The starting design is a nanobody that sits against a helix and the neighbouring loops of an archaeal Roadblock/LAMTOR2 domain-containing protein.

Target: MSFHRFEPVMEKRLIDDLLALEGVICASLISPDGFAIESSGAKNDLSSMVNLFDLRPQNSMLTTVGENGTLIGIKLDSNHVIAVRCQVSCNLGLIRIELKKVAKSMYSIL

Starting binder: DVQLQASGGGSVQAGGSLRLSCVASQNNVFSYGAGWYRQVPGSQRERVALILEDRTKYAGSVEGRFTISRDNAKNSIYLQMNNLKPEDSAVYYCRAVYDNEYWGQGTQVTVSS

Folding the sequences together gives this model.
Amino acid sequence: MSFHRFEPVMEKRLIDDLLALEGVICASLISPDGFAIESSGAKNDLSSMVNLFDLRPQNSMLTTVGENGTLIGIKLDSNHVIAVRCQVSCNLGLIRIELKKVAKSMYSIL
Amino acid sequence: DVQLQASGGGSVQAGGSLRLSCVASQNNVFSYGAGWYRQVPGSQRERVALILEDRTKYAGSVEGRFTISRDNAKNSIYLQMNNLKPEDSAVYYCRAVYDNEYWGQGTQVTVSS
């Protein structure tokens, strides 16, 4: 029964849990080639985070702040990216901590 | 502009029940993610219950006693609270995530022992 493989239902649940964080508007699991595998919240294209990680290959976590909110992403060893968009006034420290927890759980599924 | 209106709070004795309601001013506001949060003065606001597209999640302290539900036709979510305890006393806020994050104004729940 138990497999170390990608299961969409379990990934969707982990991505959905990010929406529980105050200030988080949307969340996505993004493939290495830039396609959203799972998304939660309003439709937003978070795939641009892959391009940012390509520019900063030494970083496993990136944050970018803009007028439409803050994007935070974490890159997994598989080169998948988990990303959220949150409001400018969100608790970035808490969101980063929770994003790391989701990333760790995602590893046990992949 | 989306507005959320929370209602249904009040005073009850321990062991009692209340049902909270939250109505959105627009359609589909609760379709992606919604929930109930609560805050006691001097503490951080805490998650109580979530309703997502296809599942619900509860804080451990309320699991088995509280039930979140959604009625999209009425643009509403609800929190049925049973077997209430004094530690459930708080201001309860509804939240929705649609194109942005929206919060209700809060409704006070007071449970006396």
């Amino acid at each position: 029964m138990s497999f170390h493989r990608f299961e969409p239902v379990m990934e969707k649940r982990l991505i959905d849990d990010l929406l529980a964080l105050e200030g988080v508007i949307c969340a996505s699991l993004i493939s290495p080639d830039g396609f959203a595998i799972e998304s939660s919240g309003a439709k937003n294209d978070l795939s641009s985070m892959v391009n940012l990680f390509d520019l900063r290959p030494q970083n496993s976590m990136l944050t970018t702040v803009g007028e439409n909110g803050t994007l935070i992403g974490i890159k997994l060893d598989s080169n998948h990216v988990i990303a959220v968009r949150c409001q400018v006034s969100c608790n970035l420290g808490l969101i980063r901590i929770e994003l790391k927890k989701v990333a760790k759980s995602m590893y046990s599924i992949l | 502009d989306v507005q959320l209106q929370a209602s249904g709070g009040g005073s009850v004795q321990a062991g009692g029940s209340l049902r909270l309601s939250c109505v959105a001013s627009q359609n589909n506001v609760f379709s992606y993610g919604a929930g109930w949060y609560r805050q006691v003065p001097g503490s951080q606001r805490e998650r109580v219950a979530l309703i997502l597209e296809d599942r619900t999640k509860y804080a451990g302290s309320v699991e088995g006693r509280f039930t979140i539900s959604r009625d999209n036709a009425k643009n509403s979510i609800y929190l049925q609270m049973n077997n209430l305890k004094p530690e459930d006393s708080a201001v309860y806020y509804c939240r929705a995530v649609y194109d942005n994050e929206y919060w209700g104004q809060g409704t006070q729940v007071t449970v006396s022992s």

Numbering runs sequentially along each chain rather than by an antibody scheme. All structures and effects on binding here are computed estimates, not measurements.

The binder's CDR2 loop faces K12, R13, D16 and D17 on the target helix. In CDR3, R95 hydrogen-bonds to the backbone of target L19, L21 and V24, while Y32 in CDR1 rests on target G41 and A42. The framework also takes part, gathering around target A20 and E22.

## Trial 1: G33->A

Binder G33 only grazes target L19. Would ordering G33->A give us a better binder than we have now?

Prediction: No, an equivalent binder. The added methyl group still hardly reaches target L19, and the change is not kept.

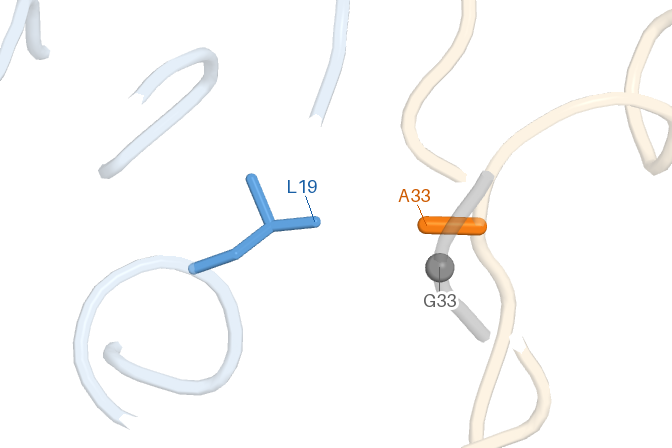
G33->A beside target L19, with the old residue in gray, the new one in orange and the target's residues in blue. These views use one predicted model apiece and draw its polar contacts as dashes; the discussion ignores those that don't recur across predictions.

## Trial 2: G33->H

Suppose G33->H puts a ring where glycine skims target L19. Would the binder become poorer?

Prediction: No, about as good as before. H33 lies against target L19 and binder D54 gains a salt bridge to target R13, but binder L52 leaves target D16. These shifts may cancel out, and the start remains the running best.

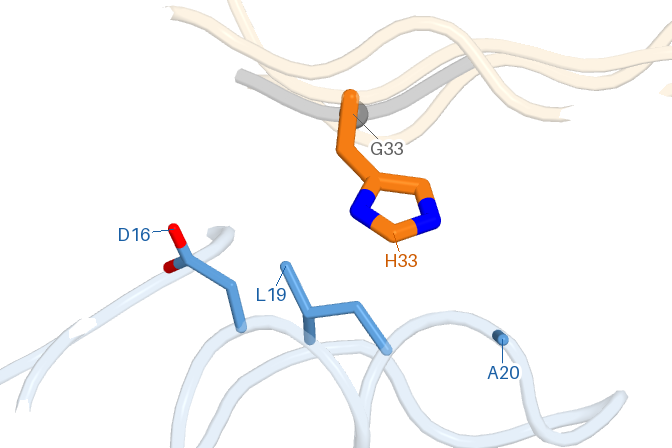
G33->H with target D16, L19 and A20.

## Trial 3: Y32->Q/E101->H

Binder Y32 covers target G41 and A42, and binder E101 hydrogen-bonds to the backbone of target G23. Would swapping the running best for Y32->Q/E101->H improve our hit?

Prediction: No, a large setback. The variant cannot be placed reliably on the target. Losing the aromatic surface, the backbone bond or both could be responsible.

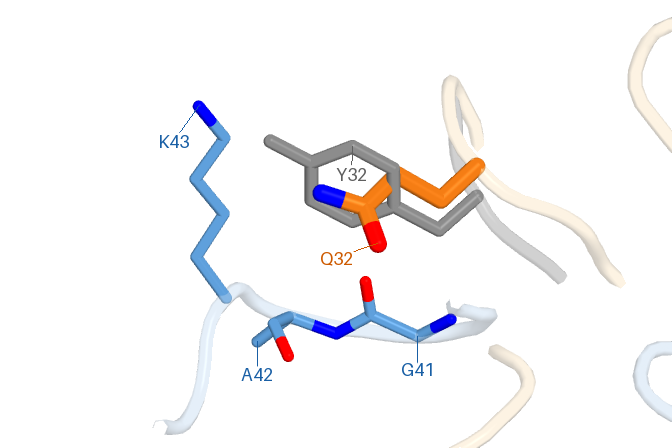
Y32->Q, overlaid on the earlier pose, with target G41, A42 and K43.

## Trial 4: L52->F/D99->S

Binder L52 leans on target D16, while binder D99 just brushes target I25, A42 and R85. Would ordering L52->F/D99->S give us a better binder?

Prediction: No, a far worse one, with no dependable binding position. Phenylalanine may be too bulky beside the helix, though serine could also alter the shape of CDR3.

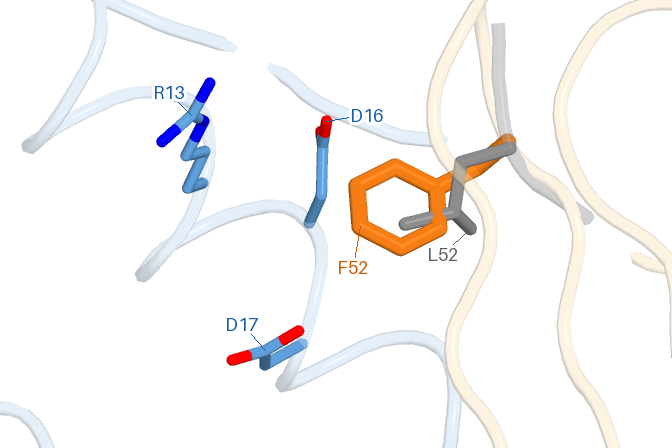
L52->F, overlaid on the earlier pose, with target R13, D16 and D17.

## Trial 5: D54->Y/R55->Q

Binder D54 and R55 each sit by a like charge, target D16 and R13 respectively. Suppose D54->Y/R55->Q is present. Would the binder become poorer?

Prediction: Yes, a poorer one. Y54 rests on target P8 and K12, and Q55 hydrogen-bonds to target D17 and the backbone of R13. These contacts look useful and do not explain the loss, although binder E53 now lies near target D16 and may be repelled.

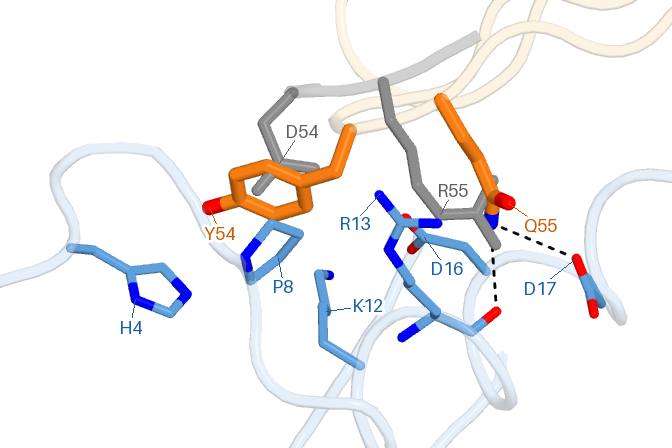
D54->Y/R55->Q with target H4, P8, K12, R13, D16 and D17.

## Trial 6: K57->R/D99->M/E101->W

Binder K57 forms a salt bridge with target D17. In CDR3, D99 is peripheral and E101 bonds to target G23. Would switching to K57->R/D99->M/E101->W improve our hit?

Prediction: No, a large setback, and the docking becomes uncertain. Arginine preserves the charge at 57, so the bulky replacements in CDR3 are the likelier cause.

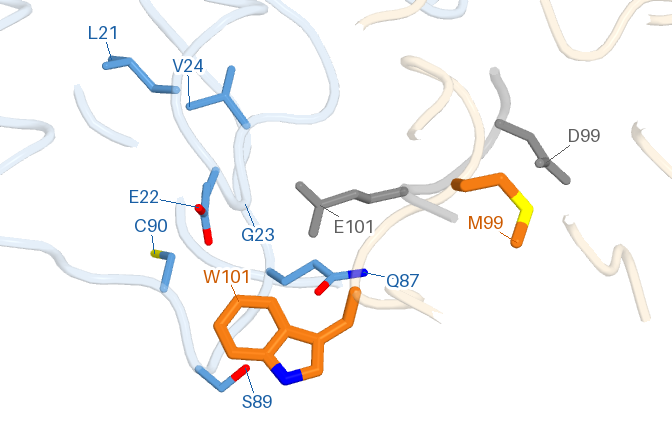
D99->M/E101->W, overlaid on the earlier pose, with target L21 to V24, Q87, S89 and C90.

## Trial 7: Y32->S/G33->S/V97->P

Binder Y32 lies on target G41 and A42, binder G33 near target L19, and binder V97 against target I25. Would ordering Y32->S/G33->S/V97->P give us a better binder?

Prediction: No, a much worse one. No trustworthy complex emerges. Serine at 32 gives up a broad ring, and proline may distort CDR3, but their effects cannot be separated.

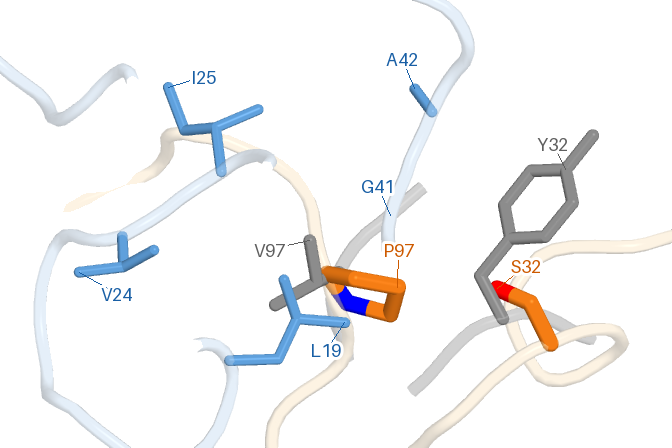
Y32->S/V97->P, overlaid on the earlier pose, with target L19, V24, I25, G41 and A42.

## Trial 8: R55->S/Y98->E/N100->D

Binder R55 touches target R13. In CDR3, Y98 pairs backbone to backbone with target A42, and N100 hydrogen-bonds to target Q87. Suppose R55->S/Y98->E/N100->D is present. Would the binder become poorer?

Prediction: Yes, far poorer, with its placement left in doubt. Binder positions 98 to 101 are now all acidic, and their mutual repulsion might unsettle the loop.

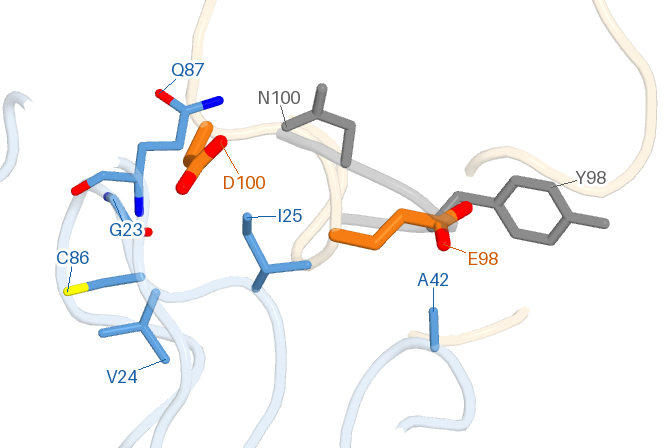
Y98->E/N100->D, overlaid on the earlier pose, with target G23 to I25, A42, C86 and Q87.

## Trial 9: D54->A/R55->I/R95->D

Binder D54 and R55 neighbour target D16 and R13, while binder R95 bonds to the target backbone at the helix end. Would swapping in D54->A/R55->I/R95->D improve our hit?

Prediction: No, a severe setback, without a reliable arrangement to inspect. Aspartate is short and cannot donate hydrogen bonds to backbone carbonyls as arginine does. That makes R95->D a plausible cause, though it is not tested alone.

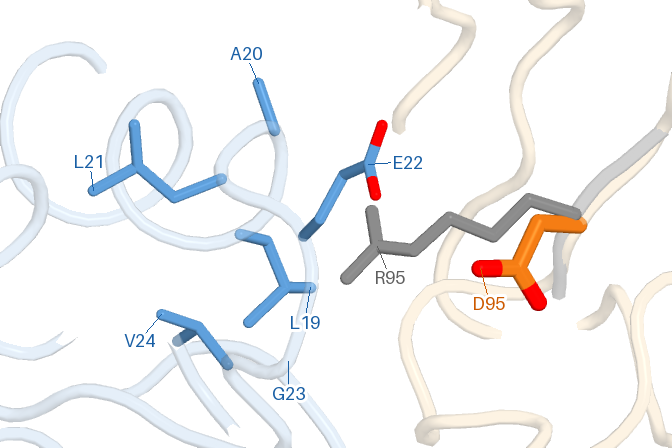
R95->D, overlaid on the earlier pose, with target L19 to V24.

## Trial 10: Y32->S/R55->A/E101->Q

Binder Y32 meets target G41 and A42, and binder R55 and E101 meet target R13 and G23 respectively. Would ordering Y32->S/R55->A/E101->Q give us a better binder?

Prediction: No, a far worse one whose position is unclear. Trimming the large side chains may remove too much contact surface. The start is still the running best.

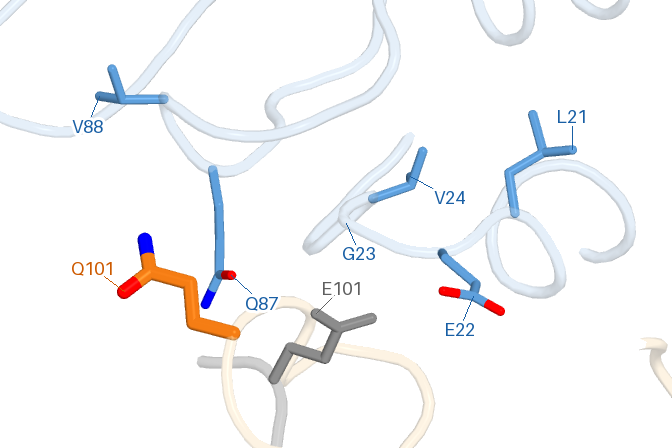
E101->Q, overlaid on the earlier pose, with target L21 to V24, Q87 and V88.

## Trial 11: D54->E/R55->H/K57->R

Binder D54 and R55 face like charges at target D16 and R13, and binder K57 pairs with target D17. Suppose D54->E/R55->H/K57->R is present. Would the binder become poorer?

Prediction: No, a better one, and it becomes the running best. E54 reaches target K12, H55 rests on target R13 and D16 and hydrogen-bonds to D17, and binder R57 keeps the salt bridge. Together they may ease repulsion while holding target D17. Binder E53 approaches target D16 here too, so that alone cannot explain trial 5.

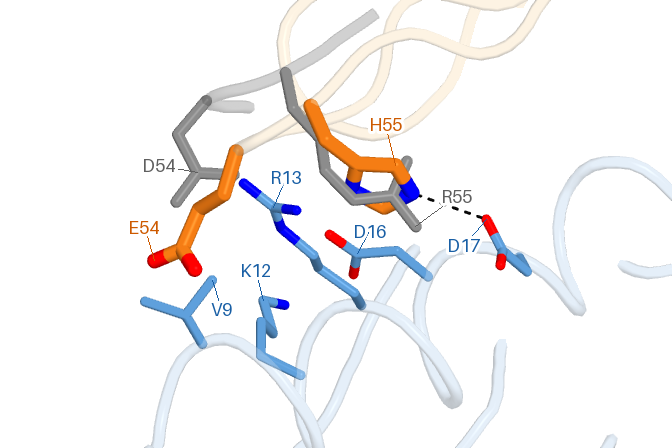
D54->E/R55->H with target V9, K12, R13, D16 and D17.

## Trial 12: G33->A/E53->R

Binder G33 skims target L19, and binder E53 forms a salt bridge with target K12 while lying near target D16. Would swapping the running best for G33->A/E53->R improve our hit?

Prediction: No, a large setback. The modelled complex is too uncertain for contacts to explain why. It is tempting to blame the charge reversal, but a paired change cannot establish that.

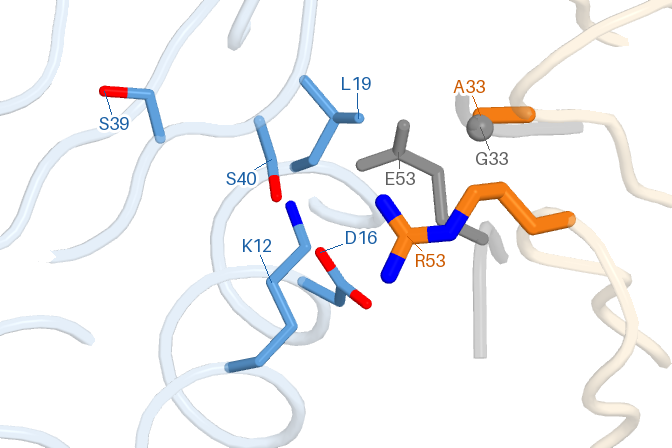
G33->A/E53->R with target K12, D16, L19, S39 and S40.

## Trial 13: Y32->S/Y98->L/E101->G

Binder Y32 touches target G41, while binder Y98 and E101 bond to the target backbone at A42 and G23. Would ordering Y32->S/Y98->L/E101->G give us a better binder?

Prediction: No, a much worse one that finds no convincing fit. Removing the rings and adding a flexible glycine may cost both packing and loop shape.

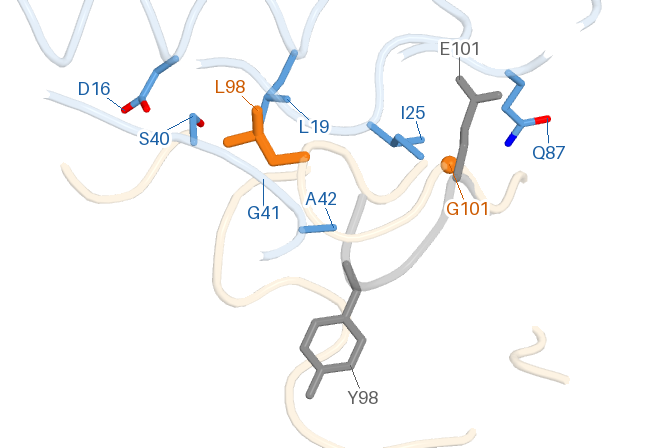
Y98->L/E101->G, overlaid on the earlier pose, with target D16, L19, I25, S40 to A42 and Q87.

## Trial 14: G33->Q/R57->S

Binder G33 hardly meets target L19, whereas binder R57 pairs with target D17. Suppose G33->Q/R57->S is present. Would the binder become poorer?

Prediction: Yes, far poorer, and no binding mode is well supported. Position 33 tolerates histidine in trial 2, which points toward the lost salt bridge, although glutamine may contribute.

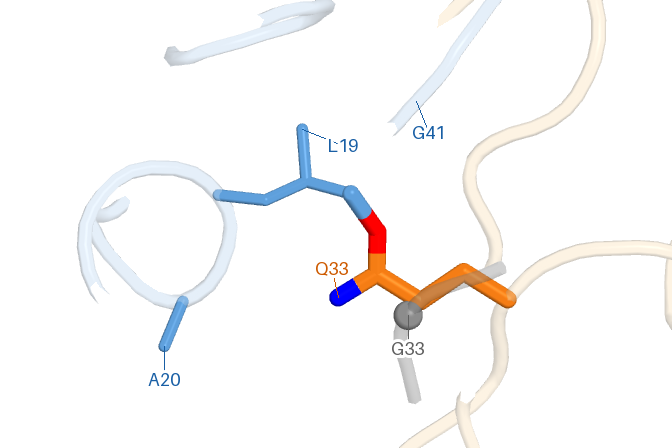
G33->Q with target L19, A20 and G41.

## Trial 15: E53->R

Binder E53 still sits between an opposite charge, target K12, and a like one, target D16. Would switching to E53->R alone improve our hit?

Prediction: Yes, an improvement, and it is carried forward. R53 forms a salt bridge with target D16, hydrogen-bonds to the backbone of target S39 and lies along target K12 and S40. Binder E54 takes over the pairing with target K12, while binder Y32 and V97 gain contact with target S40 and L19 respectively. Turning repulsion into attraction probably drives the gain.

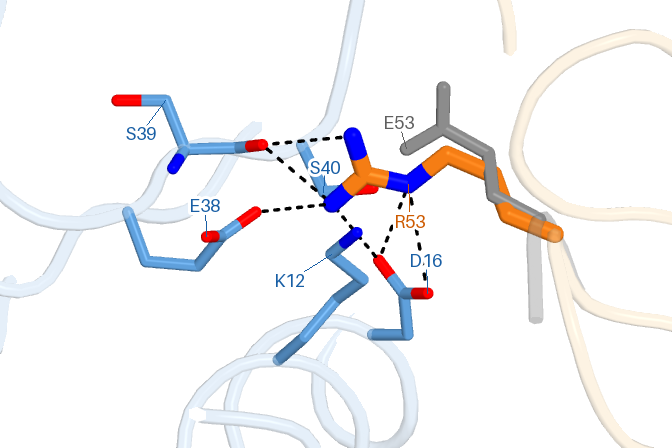
E53->R with target K12, D16, E38, S39 and S40.

## Trial 16: G33->A/H55->R

Binder G33 grazes target L19, and binder H55 touches target R13 and hydrogen-bonds to target D17. Would ordering G33->A/H55->R give us a better binder?

Prediction: Yes, a better binder, and both changes are kept. A33 now settles against target L19. R55 forms a salt bridge with target D17 and bonds to the backbone of target R13, despite their like charges. These gains may outweigh losses such as the bridge from binder E54 to target K12, but neither change earns the credit alone.

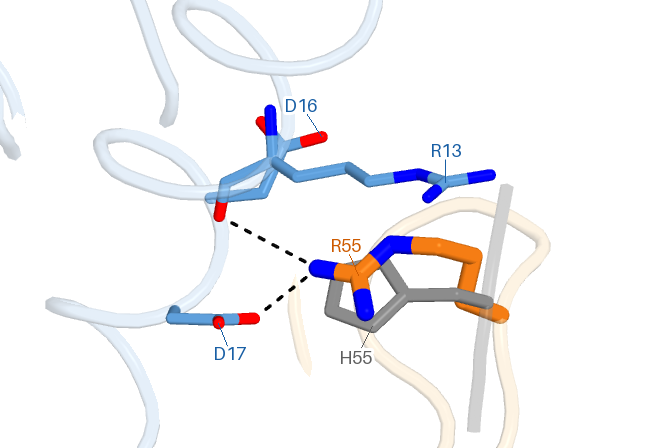
H55->R with target R13, D16 and D17.

## What this target wants

The design from trial 16 is the overall best, predicted to be far better than the start. It carries G33->A/E53->R/D54->E/K57->R, with position 55 back at its original arginine.

Final binder: DVQLQASGGGSVQAGGSLRLSCVASQNNVFSYAAGWYRQVPGSQRERVALILRERTRYAGSVEGRFTISRDNAKNSIYLQMNNLKPEDSAVYYCRAVYDNEYWGQGTQVTVSS

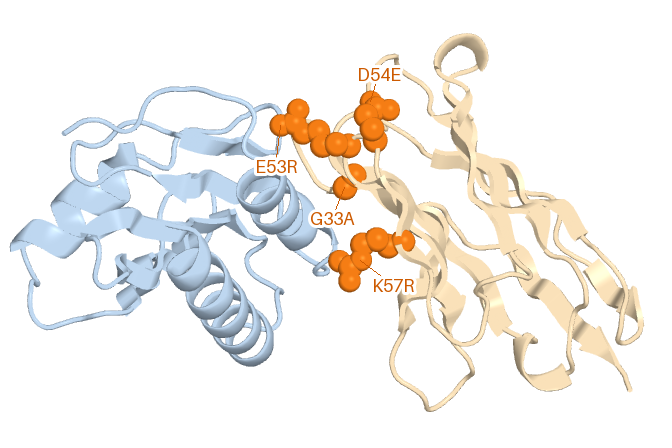
The whole final complex, with the target in pale blue, the binder in pale orange and side chains that differ from the start as orange spheres.

The predictions favor long, positive side chains facing the target helix's acids: binder R53 for target D16, and binder R55 and R57 for target D17. Only the benefit of R53 is shown by a single change. Context matters, since binder A33 with R53 fares far worse alongside H55 yet best of all alongside R55, a gap the contacts do not fully explain.

They also favor keeping the hydrogen bonds from CDR3: R95 to the target backbone at L19, L21 and V24, Y98 to target A42, N100 to target Q87 and E101 to target G23. Packing comes from an aromatic ring at binder 32 over target S40 to A42, and from small nonpolar residues at binder 33 and 97 around target L19. Binder Y37, R45, R47, L50 and W103 surround target A20 and E22, though alternatives there are untested.

The modelled results argue against shrinking binder Y32, losing the positive charge at 57 or 95, replacing E101, or adding proline or more acids to CDR3. Each warning comes from combined changes, so it marks a risk rather than a proven cost of any one substitution.